A tryptophan on an exposed loop, just ahead of the active-site cysteines, is the landmark of this site on thioredoxin. The binder is a nanobody, numbered sequentially along its chain and not by an antibody scheme. All structures and shifts in binding described here are computed predictions, with no measurement behind them.

Target sequence: MSGKIVDITNDIFQEAVVKADVPVVVDFWASWCGPCRMVAPIMEELAEEFDGKIKVSKVNVDDQGELAAQFRIMSIPTVLIFKDGQIAEKIVGARAKGEFVELIEKHL

Starting binder sequence: EVQLVESGGGLVQPGGSLRLSCAASGFTVGSVRMAWYRQAPGKGRELVAGINSSGSLIYADSVKGRFTISRDNAKNTLYLQMNSLRPEDTAVYYCAAYIMSPSIPDVEIHWGQGTLVTVSS

Predicted starting complex, target first:
């Protein structure tokens, strides 16, 4: 069970994120967003390194405007960490991997 | 200060036309990616049309051939020409601008307040 990043839509959000039994890292992004490309490889590393301990997912804000509005995403990339169906962390902007690791470990 | 002000919405019959305007201040319309989104009652906000700084265009499949996005750099205004309107086009239409943040590596999304388009007989 390698870390596979799931594309989240409004239709599956409840099952994939809210009802998850581990913390869920959610990357809000768009294809035209340069800084978002800096975060994408970090998310892949986290999915592999924390396999079984977290789930990693992404939301394309061009396709999922309702989710972006619901969580008041005002800039991208923005990464949310959900735990027990609630937002535990909000990380705005491209950040180093260590910052994500620190925040993830806080909620394991 | 970035501001986006939409206008031109209203009530129109099916098959009719409207032209939406988005007056921008605090940045130059031609220098950034801009887009029109819409939100129908009870539905999520969806991309309608976009134009990047080079002038490349995208359209949602549901509006291709009927809607045209354009800009007027002299008036610092983005437009959406909507032809052959259908009841399904009823929504609040939002102008968006995508501005690189000066302080952190992210892209800020700036929205207008929206203008209502109602397509009904």
């Amino acid at each position: 069970m390698s870390g596979k990043i799931v594309d989240i839509t409004n239709d599956i959000f409840q099952e994939a994120v809210v009802k998850a039994d581990v913390p869920v890292v959610v990357d809000f992004w768009a294809s035209w967003c340069g800084p978002c490309r800096m975060v994408a490889p970090i998310m892949e590393e986290l999915a592999e390194e924390f396999d079984g301990k977290i789930k990693v997912s992404k939301v394309n804000v061009d396709d999922q405007g309702e989710l972006a509005a619901q969580f008041r995403i005002m800039s991208i990339p923005t990464v949310l960490i959900f735990k027990d169906g609630q937002i535990a962390e909000k990380i705005v902007g491209a950040r180093a991997k260590g910052e994500f690791v620190e925040l993830i470990e806080k909620h394991l | 200060e970035v501001q986006l002000v939409e206008s031109g919405g209203g009530l129109v019959q099916p098959g009719g036309s409207l032209r939406l305007s988005c007056a921008a201040s605090g940045f130059t319309v031609g220098s950034v990616r801009m887009a029109w989104y819409r939100q129908a009652p009870g539905k999520g906000r969806e991309l309608v049309a976009g134009i990047n700084s080079s002038g490349s265009l995208i359209y949602a499949d549901s509006v291709k051939g009927r809607f045209t996005i354009s800009r007027d750099n002299a008036k610092n205004t983005l437009y959406l020409q909507m032809n052959s309107l259908r009841p399904e086009d009823t929504a609040v239409y939002y102008c968006a601008a995508y501005i690189m943040s000066p302080s952190i590596p992210d892209v800020e999304i700036h929205w207008g307040q929206g203008t209502l388009v109602t397509v009904s007989s």

At the start, binder residues R33, Y98 and V107 gather around that tryptophan, target W32, while binder R33 and Y37 make polar contacts with target D62. The CDR3 backbone hydrogen-bonds to the backbone of target M74, I76 and A94. Each round alters the template, meaning the best design so far, and is judged against it.

Should E108D be adopted, the target is predicted to be held more weakly. In CDR3, E108 only grazes target M74 and S75, and the shorter aspartate yields no reliable model of the complex. So light a contact does not explain the loss. The template keeps E108.

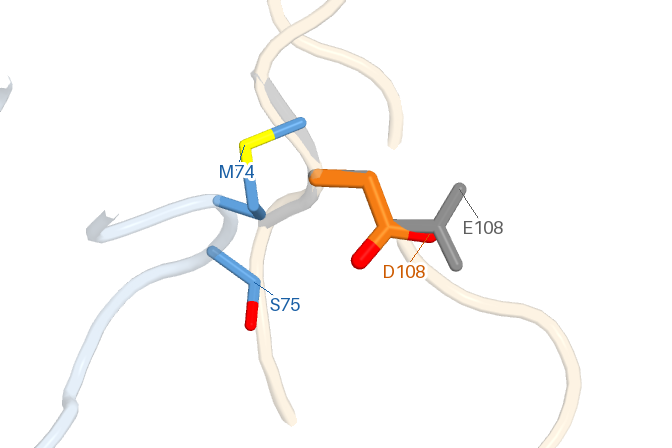
E108D beside target M74 and S75, with the old side chain in gray, the new one in orange and target residues in blue. Only one of the repeated predictions is pictured each time, with dashes for its possible hydrogen bonds; the description keeps to bonds found in a majority of the models.

Carrying R33T/D106N, the binder forms a far weaker predicted interaction than the template does. R33 in CDR1 lies against target W32 and forms a salt bridge with target D62, while D106 in CDR3 hydrogen-bonds to target S75. The variant cannot be placed with confidence. Threonine lacks arginine's reach and charge, but this round cannot separate the two changes, and neither is kept.

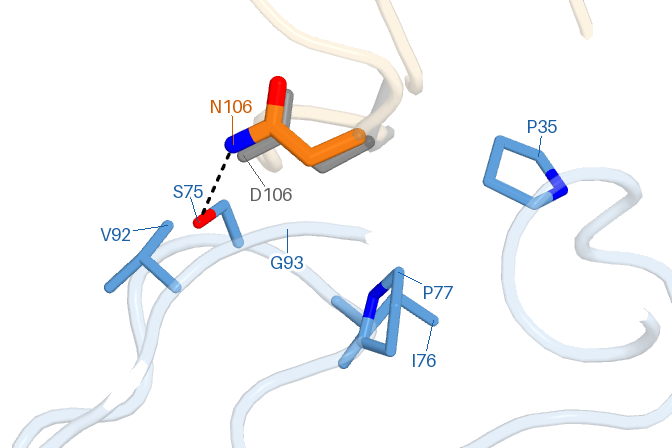
D106N among target P35, S75, I76, P77, V92 and G93.

The I58R change seems to help predicted binding. In CDR2, isoleucine has no lasting contact with the target, whereas arginine forms salt bridges with target D62 and D63. Framework L47 also settles against target D62, though binder P105 loses its packing with target P35. A long, positive side chain probably suits this acidic loop, and R58 enters the template.

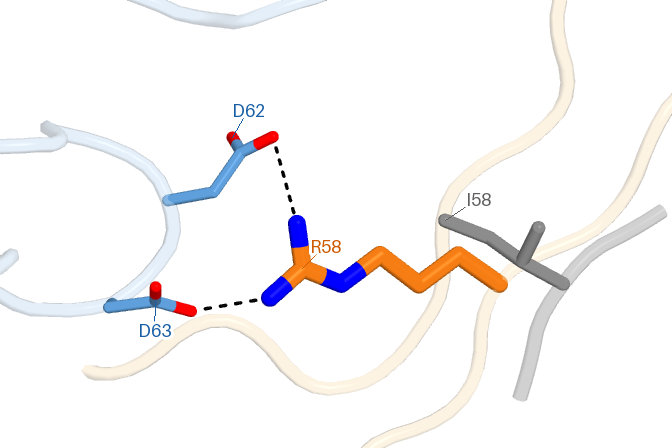
I58R with target D62 and D63.

For Y98E/I104T, the computed binding verdict is strongly unfavorable. Within CDR3, Y98 rests on target W32 and I104 only brushes target V92. No dependable pose emerges for the variant. Replacing an aromatic ring with a charge beside the tryptophan is a plausible cost, although I104T may contribute. The template stands.

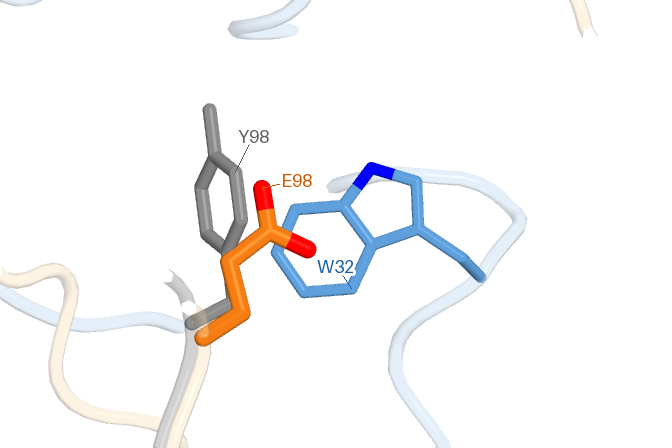
Y98E next to target W32.

What is modeled in this round is V107L, and it appears to enhance binding greatly. This CDR3 position keeps its backbone hydrogen bond to target I76, while its side-chain packing moves from target W32 and P35 to W32 and C33. Binder P105 regains contact with target P35. Leucine's extra reach likely fills the hydrophobic space beside the tryptophan better, and L107 is carried forward.

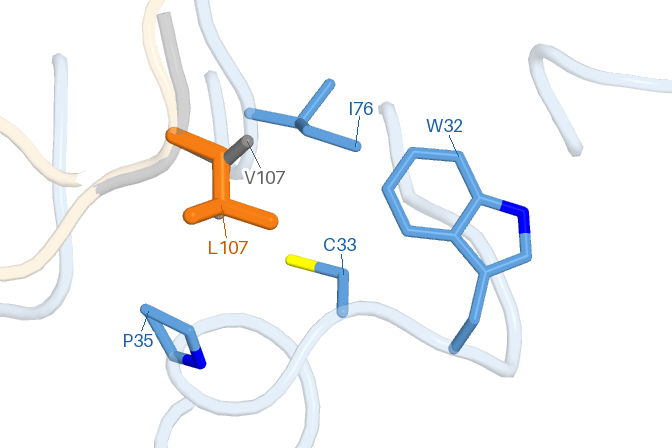
V107L among target W32, C33, P35 and I76.

Should P105I be adopted, the expected hold on the target is weaker. Isoleucine preserves this CDR3 proline's packing with target P35 and A94, along with the backbone bond to A94, and also reaches target M38. Binder L107 picks up target P35, while binder D106 loses target G93. These contacts give no clear reason for the decline, and the change is set aside.

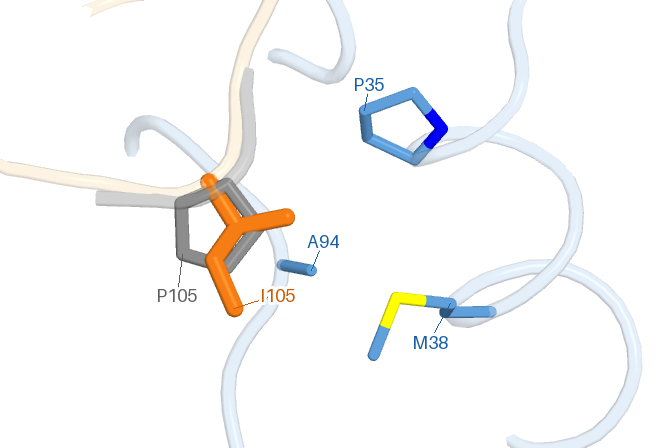
P105I with target P35, M38 and A94.

Carrying I104G/P105I, the binder forms a stronger predicted interaction than the template does. Glycine gives up the packing of I104 against target V92 and merely skims target P35. Binder I105 now lies against target G93 and A94, its backbone bond intact, and binder D106 shifts from target G93 to V92. Since P105I alone hurts, glycine makes the difference in this pairing, perhaps by letting CDR3 bend around the new isoleucine. I104G is untested by itself, and both changes join the template.

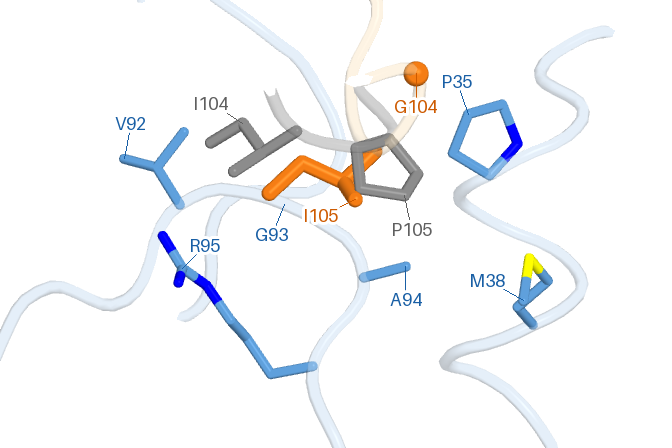
I104G/P105I near target P35, M38, V92, G93, A94 and R95.

The R33F change seems to hurt badly in the model. Phenylalanine still meets target W32 but cannot form the salt bridge to target D62. Binder R58 loses its bridge to target D63, and framework R45 its backbone bond to target E66. New hydrogen bonds from binder Y37, G44 and R58 apparently do not compensate, so R33 stays.

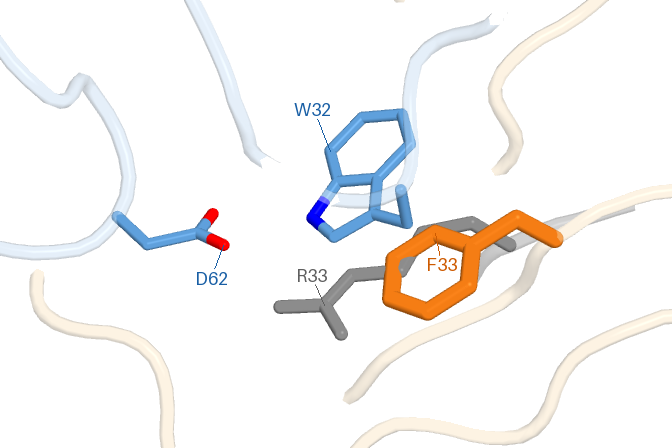
R33F with target W32 and D62.

Looking at N52S, the predicted binding verdict is unfavorable. N52 in CDR2 sits at the very edge of target W32, and serine makes no consistent target contact. The asparagine may help enclose the tryptophan, though the evidence is thin. The template retains it.

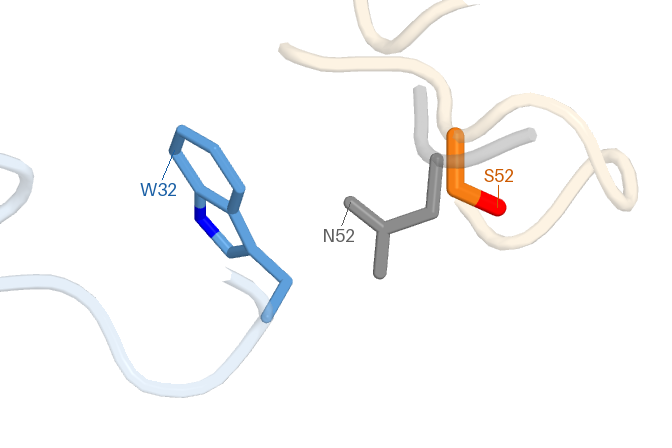
N52S beside target W32.

The pair modeled here is Y98I/I109L, and it appears to impair binding severely. Binder I98 still touches target W32 but lacks tyrosine's contact with target I76. Further along CDR3, L109 keeps the backbone bond to target M74, while its side chain leaves that methionine for target W32. The salt bridge from binder R33 to target D62 disappears, as does the bond from binder R45 to target E66. Repacking around the tryptophan may unsettle these polar contacts, but neither change can be blamed alone. Both are dropped.

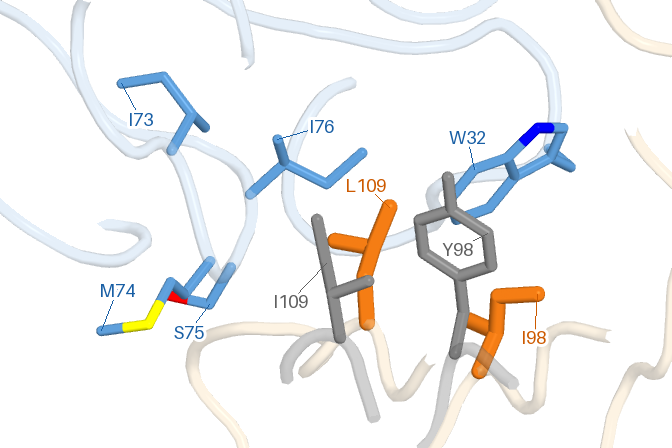
Y98I/I109L among target W32, I73, M74, S75 and I76.

Should I105L be adopted, the target is expected to be held about as tightly. Leucine keeps the packing and backbone bond with target A94, and binder D106 takes over the contact with target G93 while leaving V92. The branching of this side chain seems to matter little, and the template keeps I105.

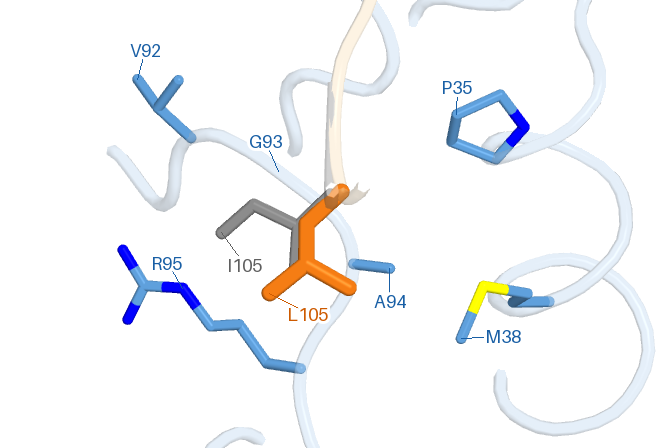
I105L near target P35, M38, V92, G93, A94 and R95.

Carrying E108Q, the binder roughly matches the template in predicted strength. Glutamine rests against target S75, where glutamate makes only glancing contact. The negative charge therefore looks dispensable, but removing it brings no clear gain and E108 remains.

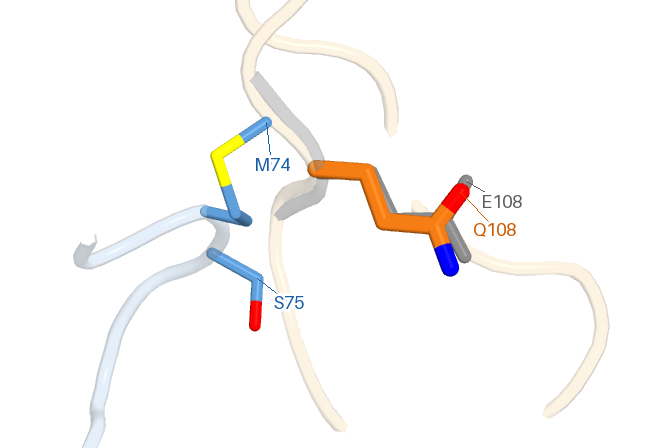
E108Q alongside target M74 and S75.

The G104Y change seems to do little to computed binding. Tyrosine, like glycine, hardly reaches target P35, and binder D106 loses its contact with target V92. Tolerance of so large a residue argues against a need for glycine's flexibility, so the earlier gain may owe more to removing the β-branched isoleucine. G104 is retained.

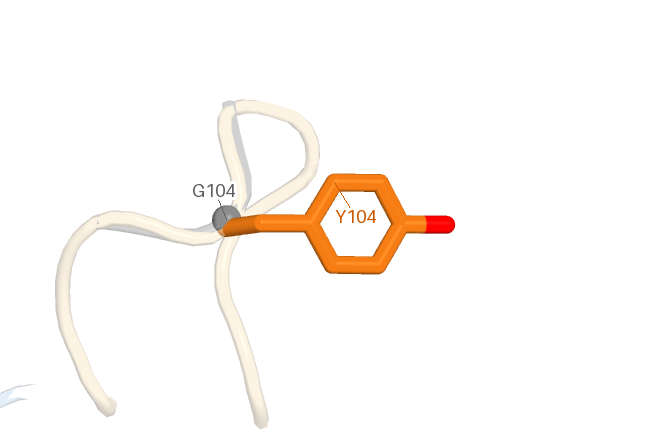
G104Y, with no target residue near enough to be drawn.

For D106Y, the modeled binding verdict is neutral. Tyrosine gives up the hydrogen bond to target S75 but spreads across target S75, V92 and G93. Binder W111 gains contact with target M74, while binder R58 and I109 lose some packing. The added surface may offset these losses, and the template is unchanged.

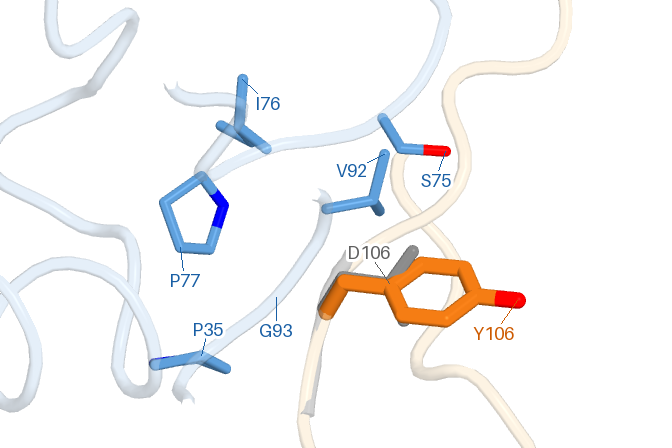
D106Y among target P35, S75, I76, P77, V92 and G93.

What is modeled in this case is E108R, and it appears to leave binding essentially unaffected. Arginine stays on the fringe of target M74 and S75, as glutamate does. With negative, neutral and positive side chains all accepted, aspartate's poor showing may reflect its shortness or its backbone preferences. The change is not taken up.

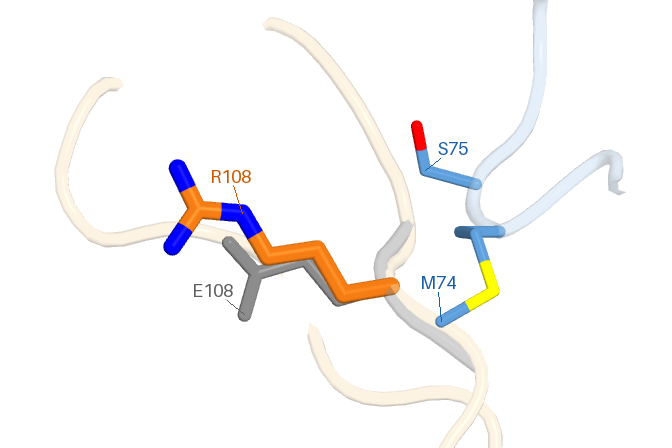
E108R beside target M74 and S75.

Should R33V be adopted, the target is predicted to be held far more weakly. Valine maintains contact with target W32 but forfeits the salt bridge to target D62. As with phenylalanine, the links from binder R58 to target D63 and from binder R45 to target E66 also go, and a new contact between binder I105 and target R95 does not rescue it. Packing alone seems insufficient at position 33, and arginine stays.

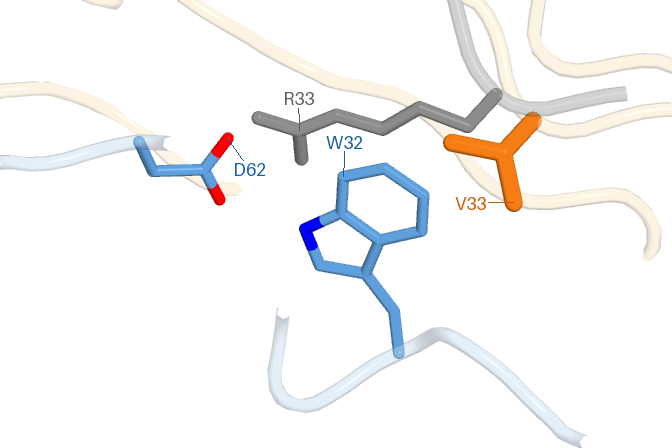
R33V with target W32 and D62.

The best design overall carries I58R/I104G/P105I/V107L. It is predicted to bind far better than the starting nanobody, and its interface is modeled with confidence.

Final binder sequence: EVQLVESGGGLVQPGGSLRLSCAASGFTVGSVRMAWYRQAPGKGRELVAGINSSGSLRYADSVKGRFTISRDNAKNTLYLQMNSLRPEDTAVYYCAAYIMSPSGIDLEIHWGQGTLVTVSS

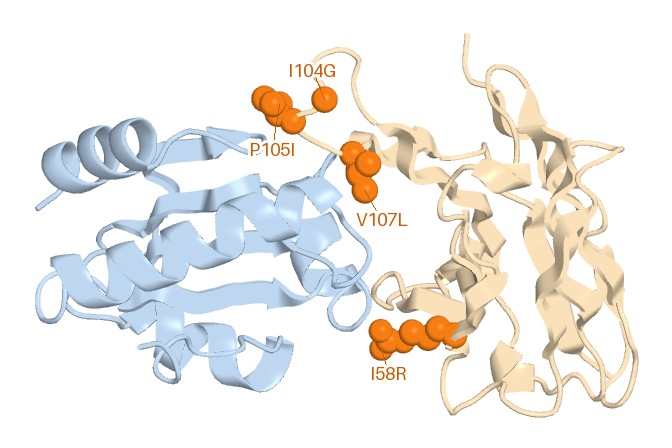
The whole final complex, with the target in pale blue, the binder in pale orange and the side chains that differ from the start as orange spheres.

The predictions favor a binder that surrounds target W32 with hydrophobic surface and meets target D62 and D63 with long, positive side chains. On the binder, R33 serves both purposes, R58 adds to the charge pairing, and leucine outperforms valine at 107. Binder Y98 and I109 are worth preserving, though they are tested only in paired changes, as are the CDR3 backbone bonds to target M74, I76 and A94.

There is more freedom elsewhere in the binder: glycine or tyrosine at 104, isoleucine or leucine at 105, aspartate or tyrosine at 106, and glutamate, glutamine or arginine at 108. The models disfavor uncharged replacements for R33, shortening N52 to serine or E108 to aspartate, and placing isoleucines at both 104 and 105.